The binder covers a surface of the target, a DUF3168 domain-containing protein from Stappiaceae, that is made up of a helix, the edge of a neighboring strand and a nearby loop. It is a 65-residue minibinder that lays its own strands across this surface.

Target sequence: MTSYVWPLQQAVYAALVAAALPHVVKIVDHRIERPKANDFPYVQIGEDGQSLQDDVSCADGSQEILNLHTWSRSRGQKQIKEIMGAIHGALHNTALTVSGLVSCHVFVESGRILDDPDGKTRHGVTTLRIYCREA

Starting binder sequence: DPRATVTMREIAVKRDGNGRVYRFYRFEYRSAKRDKTVYAVGFVDDDGNERNLFLTLEQLEALLQ

A model of the two together, with the target as the first chain:
Amino acid sequence: MTSYVWPLQQAVYAALVAAALPHVVKIVDHRIERPKANDFPYVQIGEDGQSLQDDVSCADGSQEILNLHTWSRSRGQKQIKEIMGAIHGALHNTALTVSGLVSCHVFVESGRILDDPDGKTRHGVTTLRIYCREA
Amino acid sequence: DPRATVTMREIAVKRDGNGRVYRFYRFEYRSAKRDKTVYAVGFVDDDGNERNLFLTLEQLEALLQ
């Protein structure tokens, strides 16, 4: 089995960029340390330094789980809900082109919205379920 | 360099028998590549977190009957 974790994350990044998400000022692969006001809102792919998680493997492919983290400092939940709705609209039931894979299909699962302890940052978690098929 | 747009509209509010509030949303996502209508229901779960469950139109209709 060939490792495709890095090409898959790169393909998700490219898809998020191509989605032209409203409000979003940047897409990163790590939480921004000591963020400034103009870093918000942003989308983080995956966990800090973590790769994709295999959920299920089968004879002809795998299920991959990837979390997207949306960080917002707008008042209330309107902005973060709009961004998460746009992520769903852009990615749900879509195909990714990934080097080394025959096919790669994305489904958006449910999300959560939490307030950060600082009382001003909203944190949204969107889970992608990605079905990958190897040659 | 056109950025996509999204609009969110709350389309219904319902309560269950325990008083939990469910808010239903319609999103219109518009980009150069695709247009999508997205439905969701939001509620506060038992841990106090806002949950957003994405719905098909059929699921929405069944819940709002």

All structures here are computed, as is every judgment that a change strengthens, weakens or maintains binding. Each step mutates the working design, the best binder so far, and is compared with it.

## Step 1: A4E+E50D+F54L

With A4E+E50D+F54L, the binder is predicted to bind far less readily. No reliable pose emerges, so only the old contacts can be read. The binder's A4 lies against target A20, E50 forms a salt bridge with target K81, and F54 rests on target H88, V108 and S110. A shorter acid and a smaller hydrophobic group may fall short of these partners, but the mutations cannot be separated.

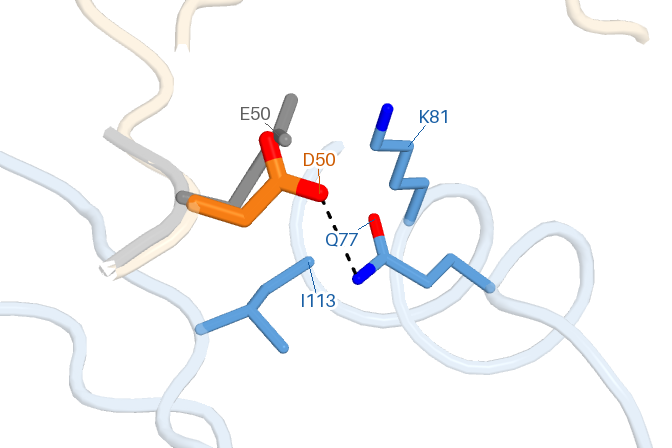
E50D beside target Q77, K81 and I113, with the old side chain in gray, the new one in orange and target residues in blue. Each close-up shows one of several predicted models, with close polar atoms joined by dashes; the description keeps to bonds found in a majority of the models.

## Step 2: R34H+N52Y+F54W

Consider R34H+N52Y+F54W, which worsens predicted binding. On the binder's fourth strand, Y52 gains contact with target K81 and I113, and W54 extends to target M84 and G85. H34 loses the arginine's hydrogen bond to the target G89 backbone, although binder K36 picks one up. The contacts, mostly gains, do not explain the decline.

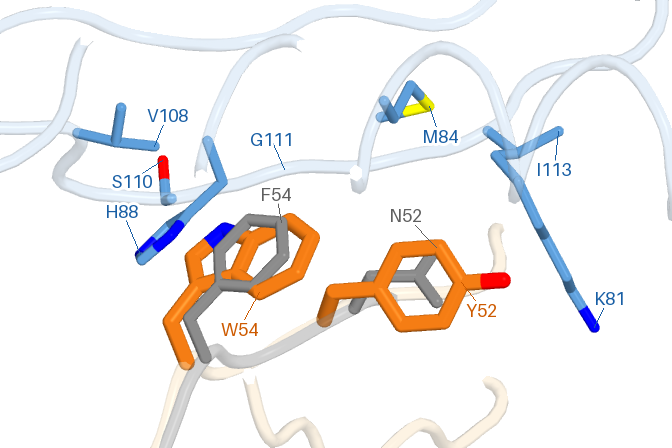
F54W and N52Y among target K81, M84, H88, V108, S110, G111 and I113.

## Step 3: P2S+K36F+E50R

The modeled change is P2S+K36F+E50R, and it appears to impair binding severely. The variant cannot be placed with confidence. Beforehand, binder P2 only grazes target A20, and K36 lies against target G89. E50R puts a positive charge where the binder pairs with target K81, so repulsion is a plausible contributor.

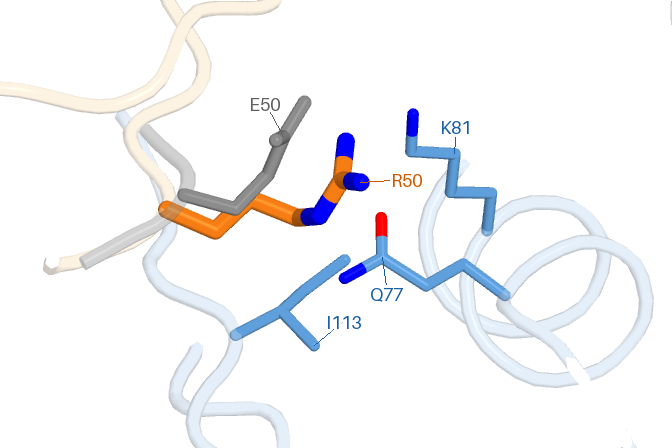
E50R, laid onto the earlier pose, near target Q77, K81 and I113.

## Step 4: V6I+F27P+S31E

The V6I+F27P+S31E variant falls far below the working design in predicted binding. Its position on the target is unresolved. Binder V6 had touched target P22, E82 and A86, while S31 only brushed target A19. F27P is the likeliest cause: it removes a ring from target K81 and G85, and proline lacks the backbone NH used in strand pairing.

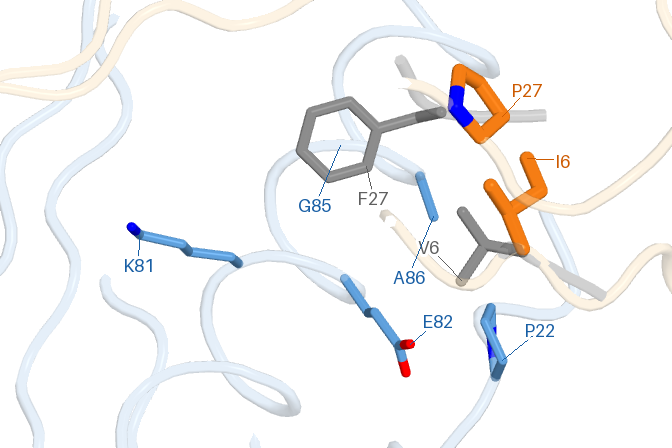
V6I and F27P, laid onto the earlier pose, near target P22, K81, E82, G85 and A86.

## Step 5: V6N+E50I

Taken as a pair, V6N+E50I appears to disfavor binding strongly in the model. Again no dependable pose is found. Asparagine brings a polar amide to the largely nonpolar site by target P22 and A86, and isoleucine cannot form a salt bridge with target K81. Either mismatch could be responsible.

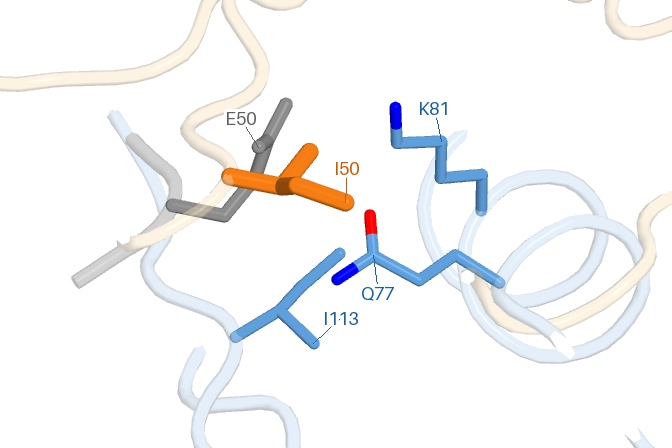
E50I, laid onto the earlier pose, near target Q77, K81 and I113.

## Step 6: A4S+V38F+R51Q

Overall, A4S+V38F+R51Q pushes predicted binding sharply upward. In the binder's opening loop, S4 keeps the backbone pairing with target A20 and adds hydrogen bonds to the target backbone at A19 and A20. On the third strand, V38 touched only target H88, whereas F38 also covers G85 and G89, glycines that leave room for a flat ring. Q51 largely withdraws from target R112, perhaps easing repulsion between arginines.

Binder K36 also gains hydrogen bonds to the target backbone at G89 and H92, while Y29 and R34 lose theirs. No single mutation can take the credit, and all three enter the working design.

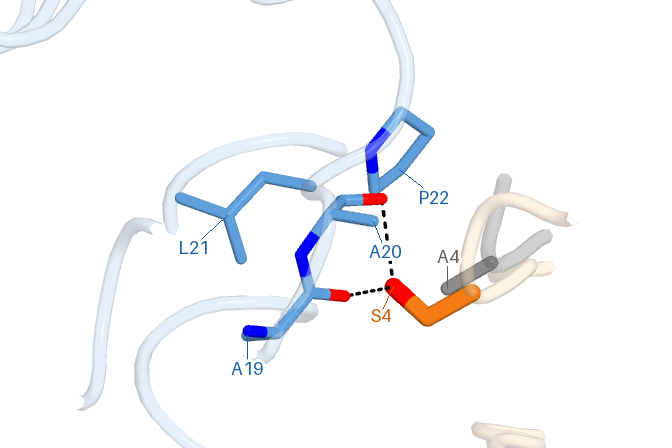
A4S beside target A19, A20, L21 and P22.

## Step 7: R3K+F27I+Y29F

Carrying R3K+F27I+Y29F, the binder is expected to bind far less readily. K3 loses the arginine's hydrogen bonds to the target backbone at L21 and V24, and I27 no longer reaches target G85. Binder Y25 also loses its hydrogen bond to target K81. F29 keeps the tyrosine's contacts with target A86, G89 and A90, which points toward positions 3 and 27.

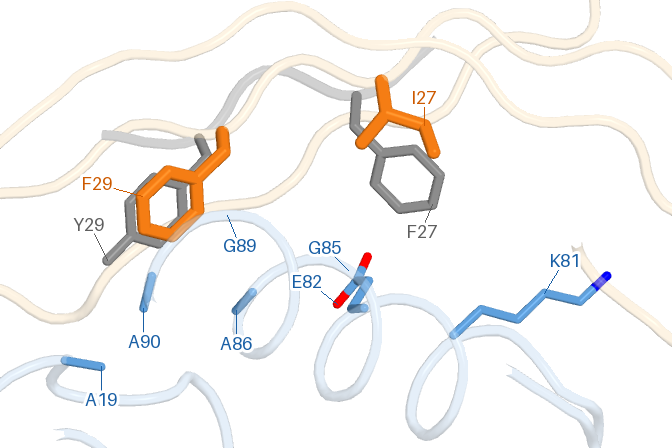
Y29F and F27I near target A19, K81, E82, G85, A86, G89 and A90.

## Step 8: F27M+F38W+N52L

Next is F27M+F38W+N52L, which greatly worsens computed binding. M27 makes only glancing contact with target G85. W38 covers the same residues as phenylalanine, and L52 retains only the backbone pairing with target G111. Binder M8 loses target K78, and Y25 loses its hydrogen bond to target K81, as in step 7. Both variants replace F27, suggesting that its ring helps seat the sheet on the helix.

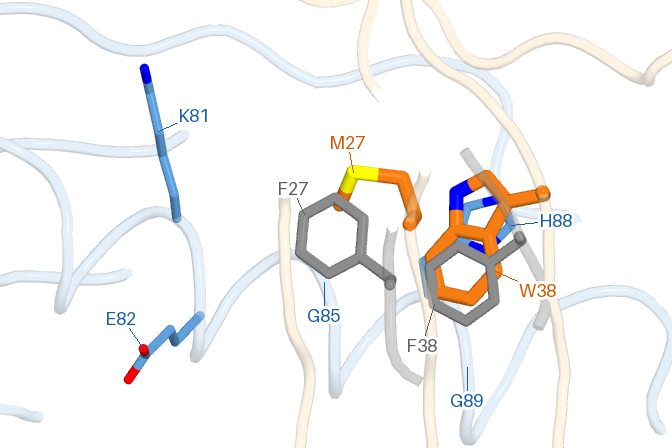
F38W and F27M near target K81, E82, G85, H88 and G89.

## Step 9: V6I+N52F

Here V6I+N52F is modeled, and it appears to enhance binding greatly. In the working design, V6 touches target E82 and A86; the larger I6 also reaches P22 and G85. F52 keeps the backbone pairing with target G111 and adds a ring against target M84, I113 and K81, whose long side chain is nonpolar up to its tip. Both mutations plausibly bury more hydrophobic surface, and both are carried forward. V6I thus seems an unlikely cause of the loss in step 4.

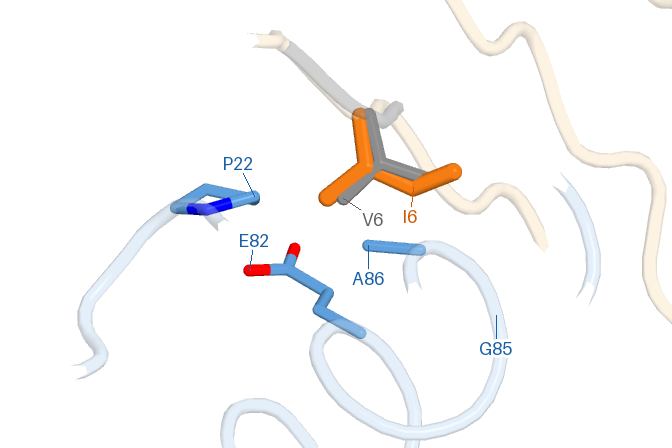
V6I among target P22, E82, G85 and A86.

## Step 10: R34N+L53N

Predicted binding of the R34N+L53N variant parallels that of the working design. Binder R34 by now only skims target T94, so little is lost when N34 makes no lasting contact. N53 trades the leucine's contact with target S110 for a hydrogen bond to the target G111 backbone, apparently an even exchange. Neither mutation is kept.

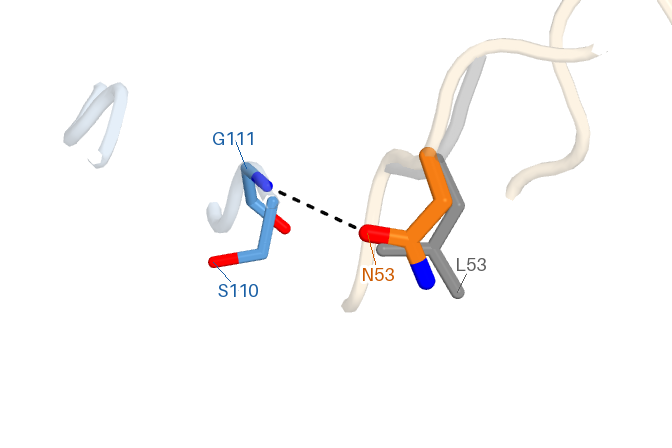
L53N beside target S110 and G111.

## Step 11: R34Q+F38I

Taken together, R34Q+F38I appears binding-neutral in the model. Q34 stays clear of the target. I38 keeps target H88 but gives up G85 and G89, and binder F54 exchanges target M84 for V108. The ring at position 38 therefore seems dispensable at this stage, possibly because I6 and F54 also cover target G85. The working design is unchanged.

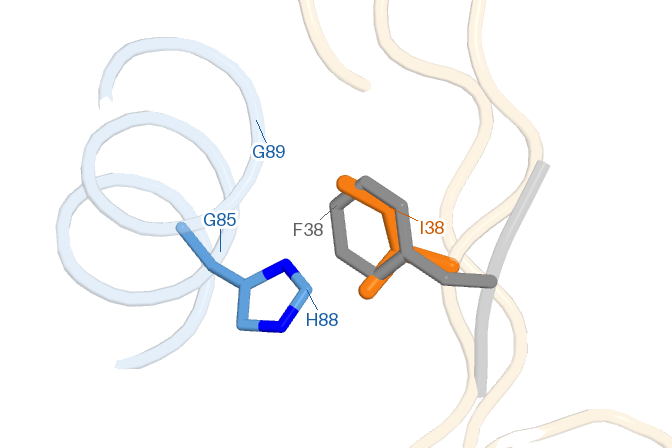
F38I near target G85, H88 and G89.

## Step 12: R3Y+Y25W+F54V

In sum, R3Y+Y25W+F54V drives predicted binding steeply downward. The binder adopts a different pose. Y3 lies by target H92 and N93, W25 grazes target V98, and V54 meets target Y13. The old anchors are gone: R3 on the target loop, Y25 on target K81, and F54 on target M84, G85 and H88. The new contacts probably reflect displacement more than any preference of these side chains.

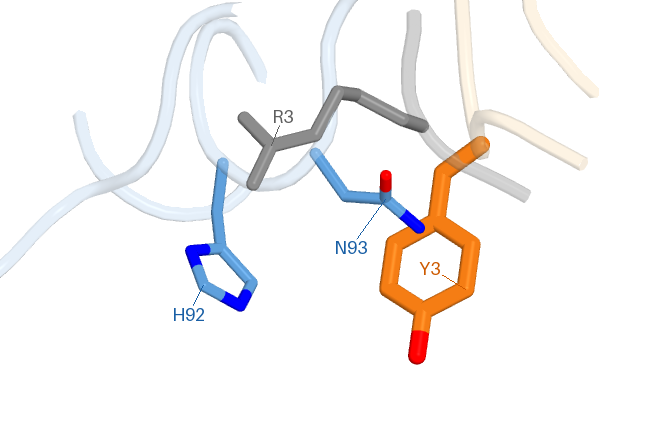
R3Y near target H92 and N93, with the old binder laid onto the new pose.

## Step 13: Y29A+E50M

With Y29A+E50M, the binder is predicted to engage the target far less readily. No trustworthy pose results. Alanine removes the ring that covers target A86, G89 and A90. Methionine removes the carboxylate that pairs with target K81 and, in this working design, hydrogen bonds to target Q77. The losses fall on opposite ends of the helical patch, and either could matter.

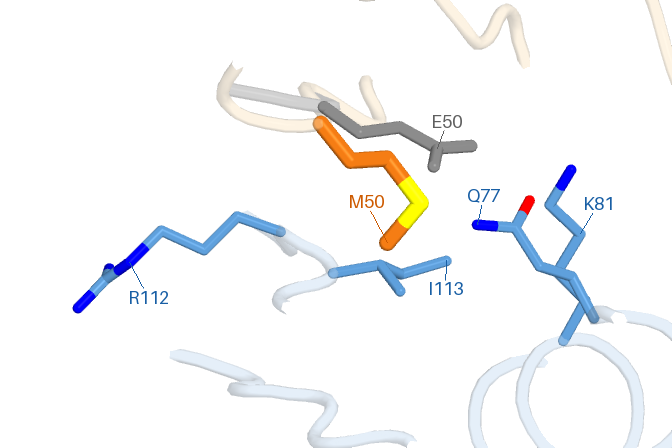
E50M, laid onto the earlier pose, near target Q77, K81, R112 and I113.

## Step 14: T5R+E50I+Q51S

Consider T5R+E50I+Q51S, which worsens modeled binding by a wide margin. The complex is too uncertain to interpret. Binder T5 had no stable target contact, and Q51 only brushed target G111 and R112. Suspicion therefore falls on E50I, shared with step 5, which leaves target Q77 and K81 without that polar partner.

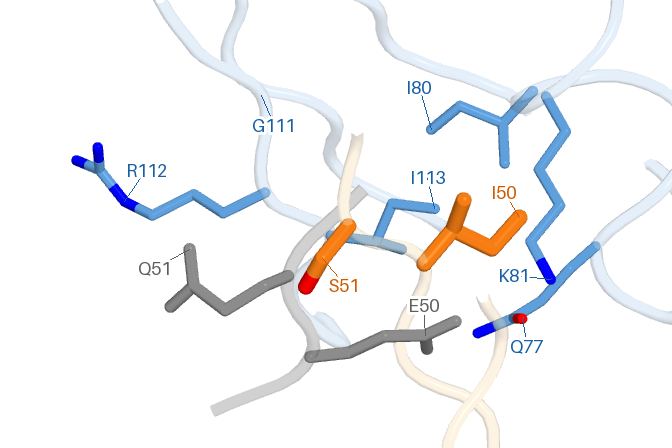
E50I and Q51S, laid onto the earlier pose, near target Q77, I80, K81, G111, R112 and I113.

## Step 15: S4V+Y29L+F38L

This model carries S4V+Y29L+F38L, which appears to impair binding. V4 keeps the backbone pairing with target A20 but has no hydroxyl to bond to target A19. L29 only skims the helix that the tyrosine covered, and L38 retains just target H88. Binder K36 also loses its hydrogen bond to target H92. Coverage around target G89 thins from several sides, which may explain the decline.

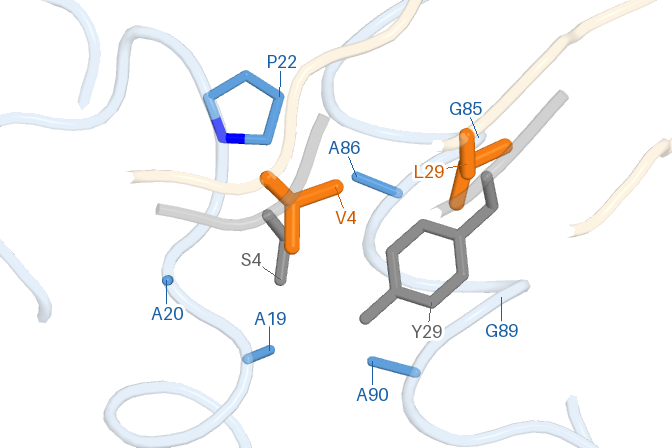
S4V and Y29L near target A19, A20, P22, G85, A86, G89 and A90.

## Step 16: R26E+A32K+E50T

The R26E+A32K+E50T variant roughly matches the working design in predicted binding. Binder positions 26 and 32 stay off the target. T50 gives up the salt bridge with target K81 but keeps a hydrogen bond to target Q77, along with backbone pairing and side-chain contact at target I113. The salt bridge is therefore not essential here, and the link to Q77 may be what sets threonine apart from the other replacements. The mutations are not adopted.

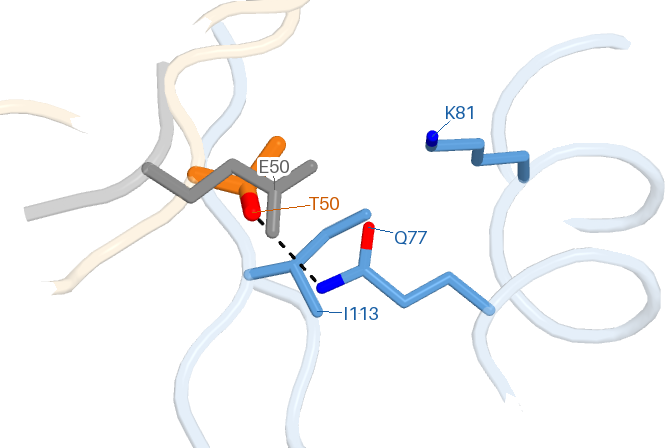
E50T beside target Q77, K81 and I113.

## Step 17: Y29F+F38L

As a pair, Y29F+F38L appears neutral for computed binding. F29 preserves the contacts with target A86, G89 and A90, so the hydroxyl seems unnecessary. L38 touches only target G85, at no evident cost. This suggests that the decline in step 15 owes more to Y29L or S4V than to F38L alone. The working design stays as it is.

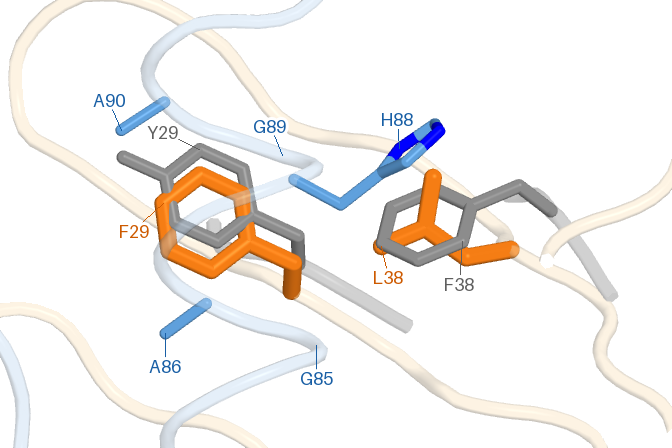
Y29F and F38L near target G85, A86, H88, G89 and A90.

## Step 18: M8I+F27Y+E50Q

On balance, M8I+F27Y+E50Q pushes predicted binding far downward. I8 trades target K78 for E82, and Y27 keeps target G85 but loses K81. Q50, although polar, holds only the backbone pairing with target I113, losing both Q77 and K81. Binder I6 also lets go of target P22 and A86, and Y25 loses its hydrogen bond to target K81. The grip around that lysine seems to loosen broadly, with no one mutation clearly responsible.

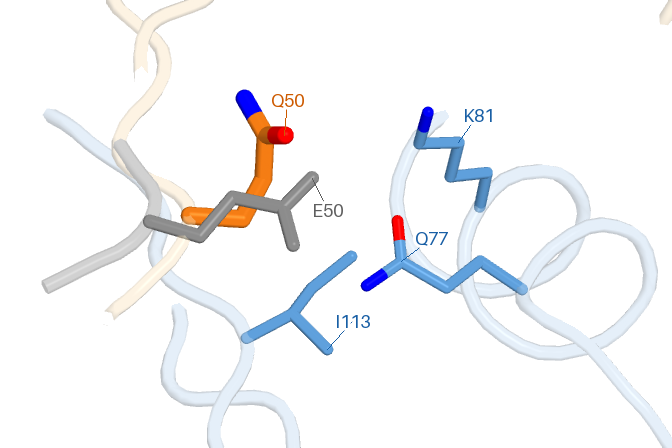
E50Q beside target Q77, K81 and I113.

## The resulting design

The best design is the one from step 9, which carries A4S+V6I+V38F+R51Q+N52F relative to the start. Its modeled interface is confident, and it is predicted to bind far better than the starting binder.

Final binder sequence: DPRSTITMREIAVKRDGNGRVYRFYRFEYRSAKRDKTFYAVGFVDDDGNEQFLFLTLEQLEALLQ

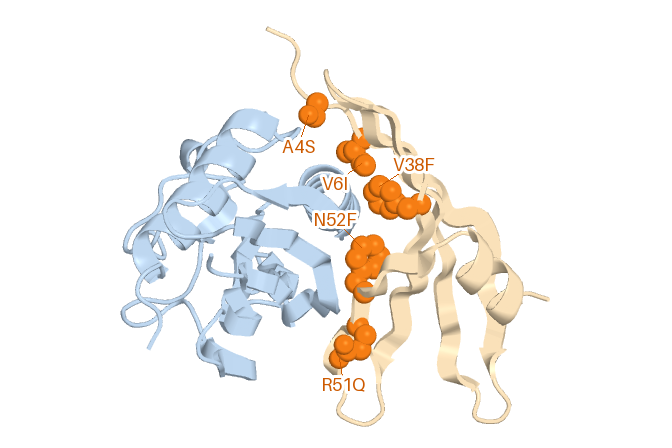
The whole final complex, with the target in pale blue, the binder in pale orange and the side chains that differ from the start as orange spheres.

## What the target wants

The predictions favor hydrophobic cover over the small residues of the target helix, G85, A86, G89 and A90. On the binder, this means isoleucine at 6, phenylalanine at 27, tyrosine or phenylalanine at 29, and phenylalanine at 54. Phenylalanine at 52 extends the cover to target M84 and I113. Position 38 accepts phenylalanine, isoleucine or leucine.

Polar contacts frame this core. Binder R3 and S4 bond to the target backbone between A19 and V24, K36 bonds to it at G89 and H92, and M8 and Y25 lie against target K81. Binder positions 50 and 52 pair with the target's edge strand at I113 and G111. Position 50 favors glutamate or threonine, both of which reach target Q77. Binder positions 26, 32, 34 and 53 appear tolerant.

The predictions disfavor replacing R3, F27 or F54, removing the ring at 29, and placing a nonpolar or positive side chain at 50, where aspartate and glutamine also accompany large losses. Because every mutation is tested alongside others, these preferences remain inferences.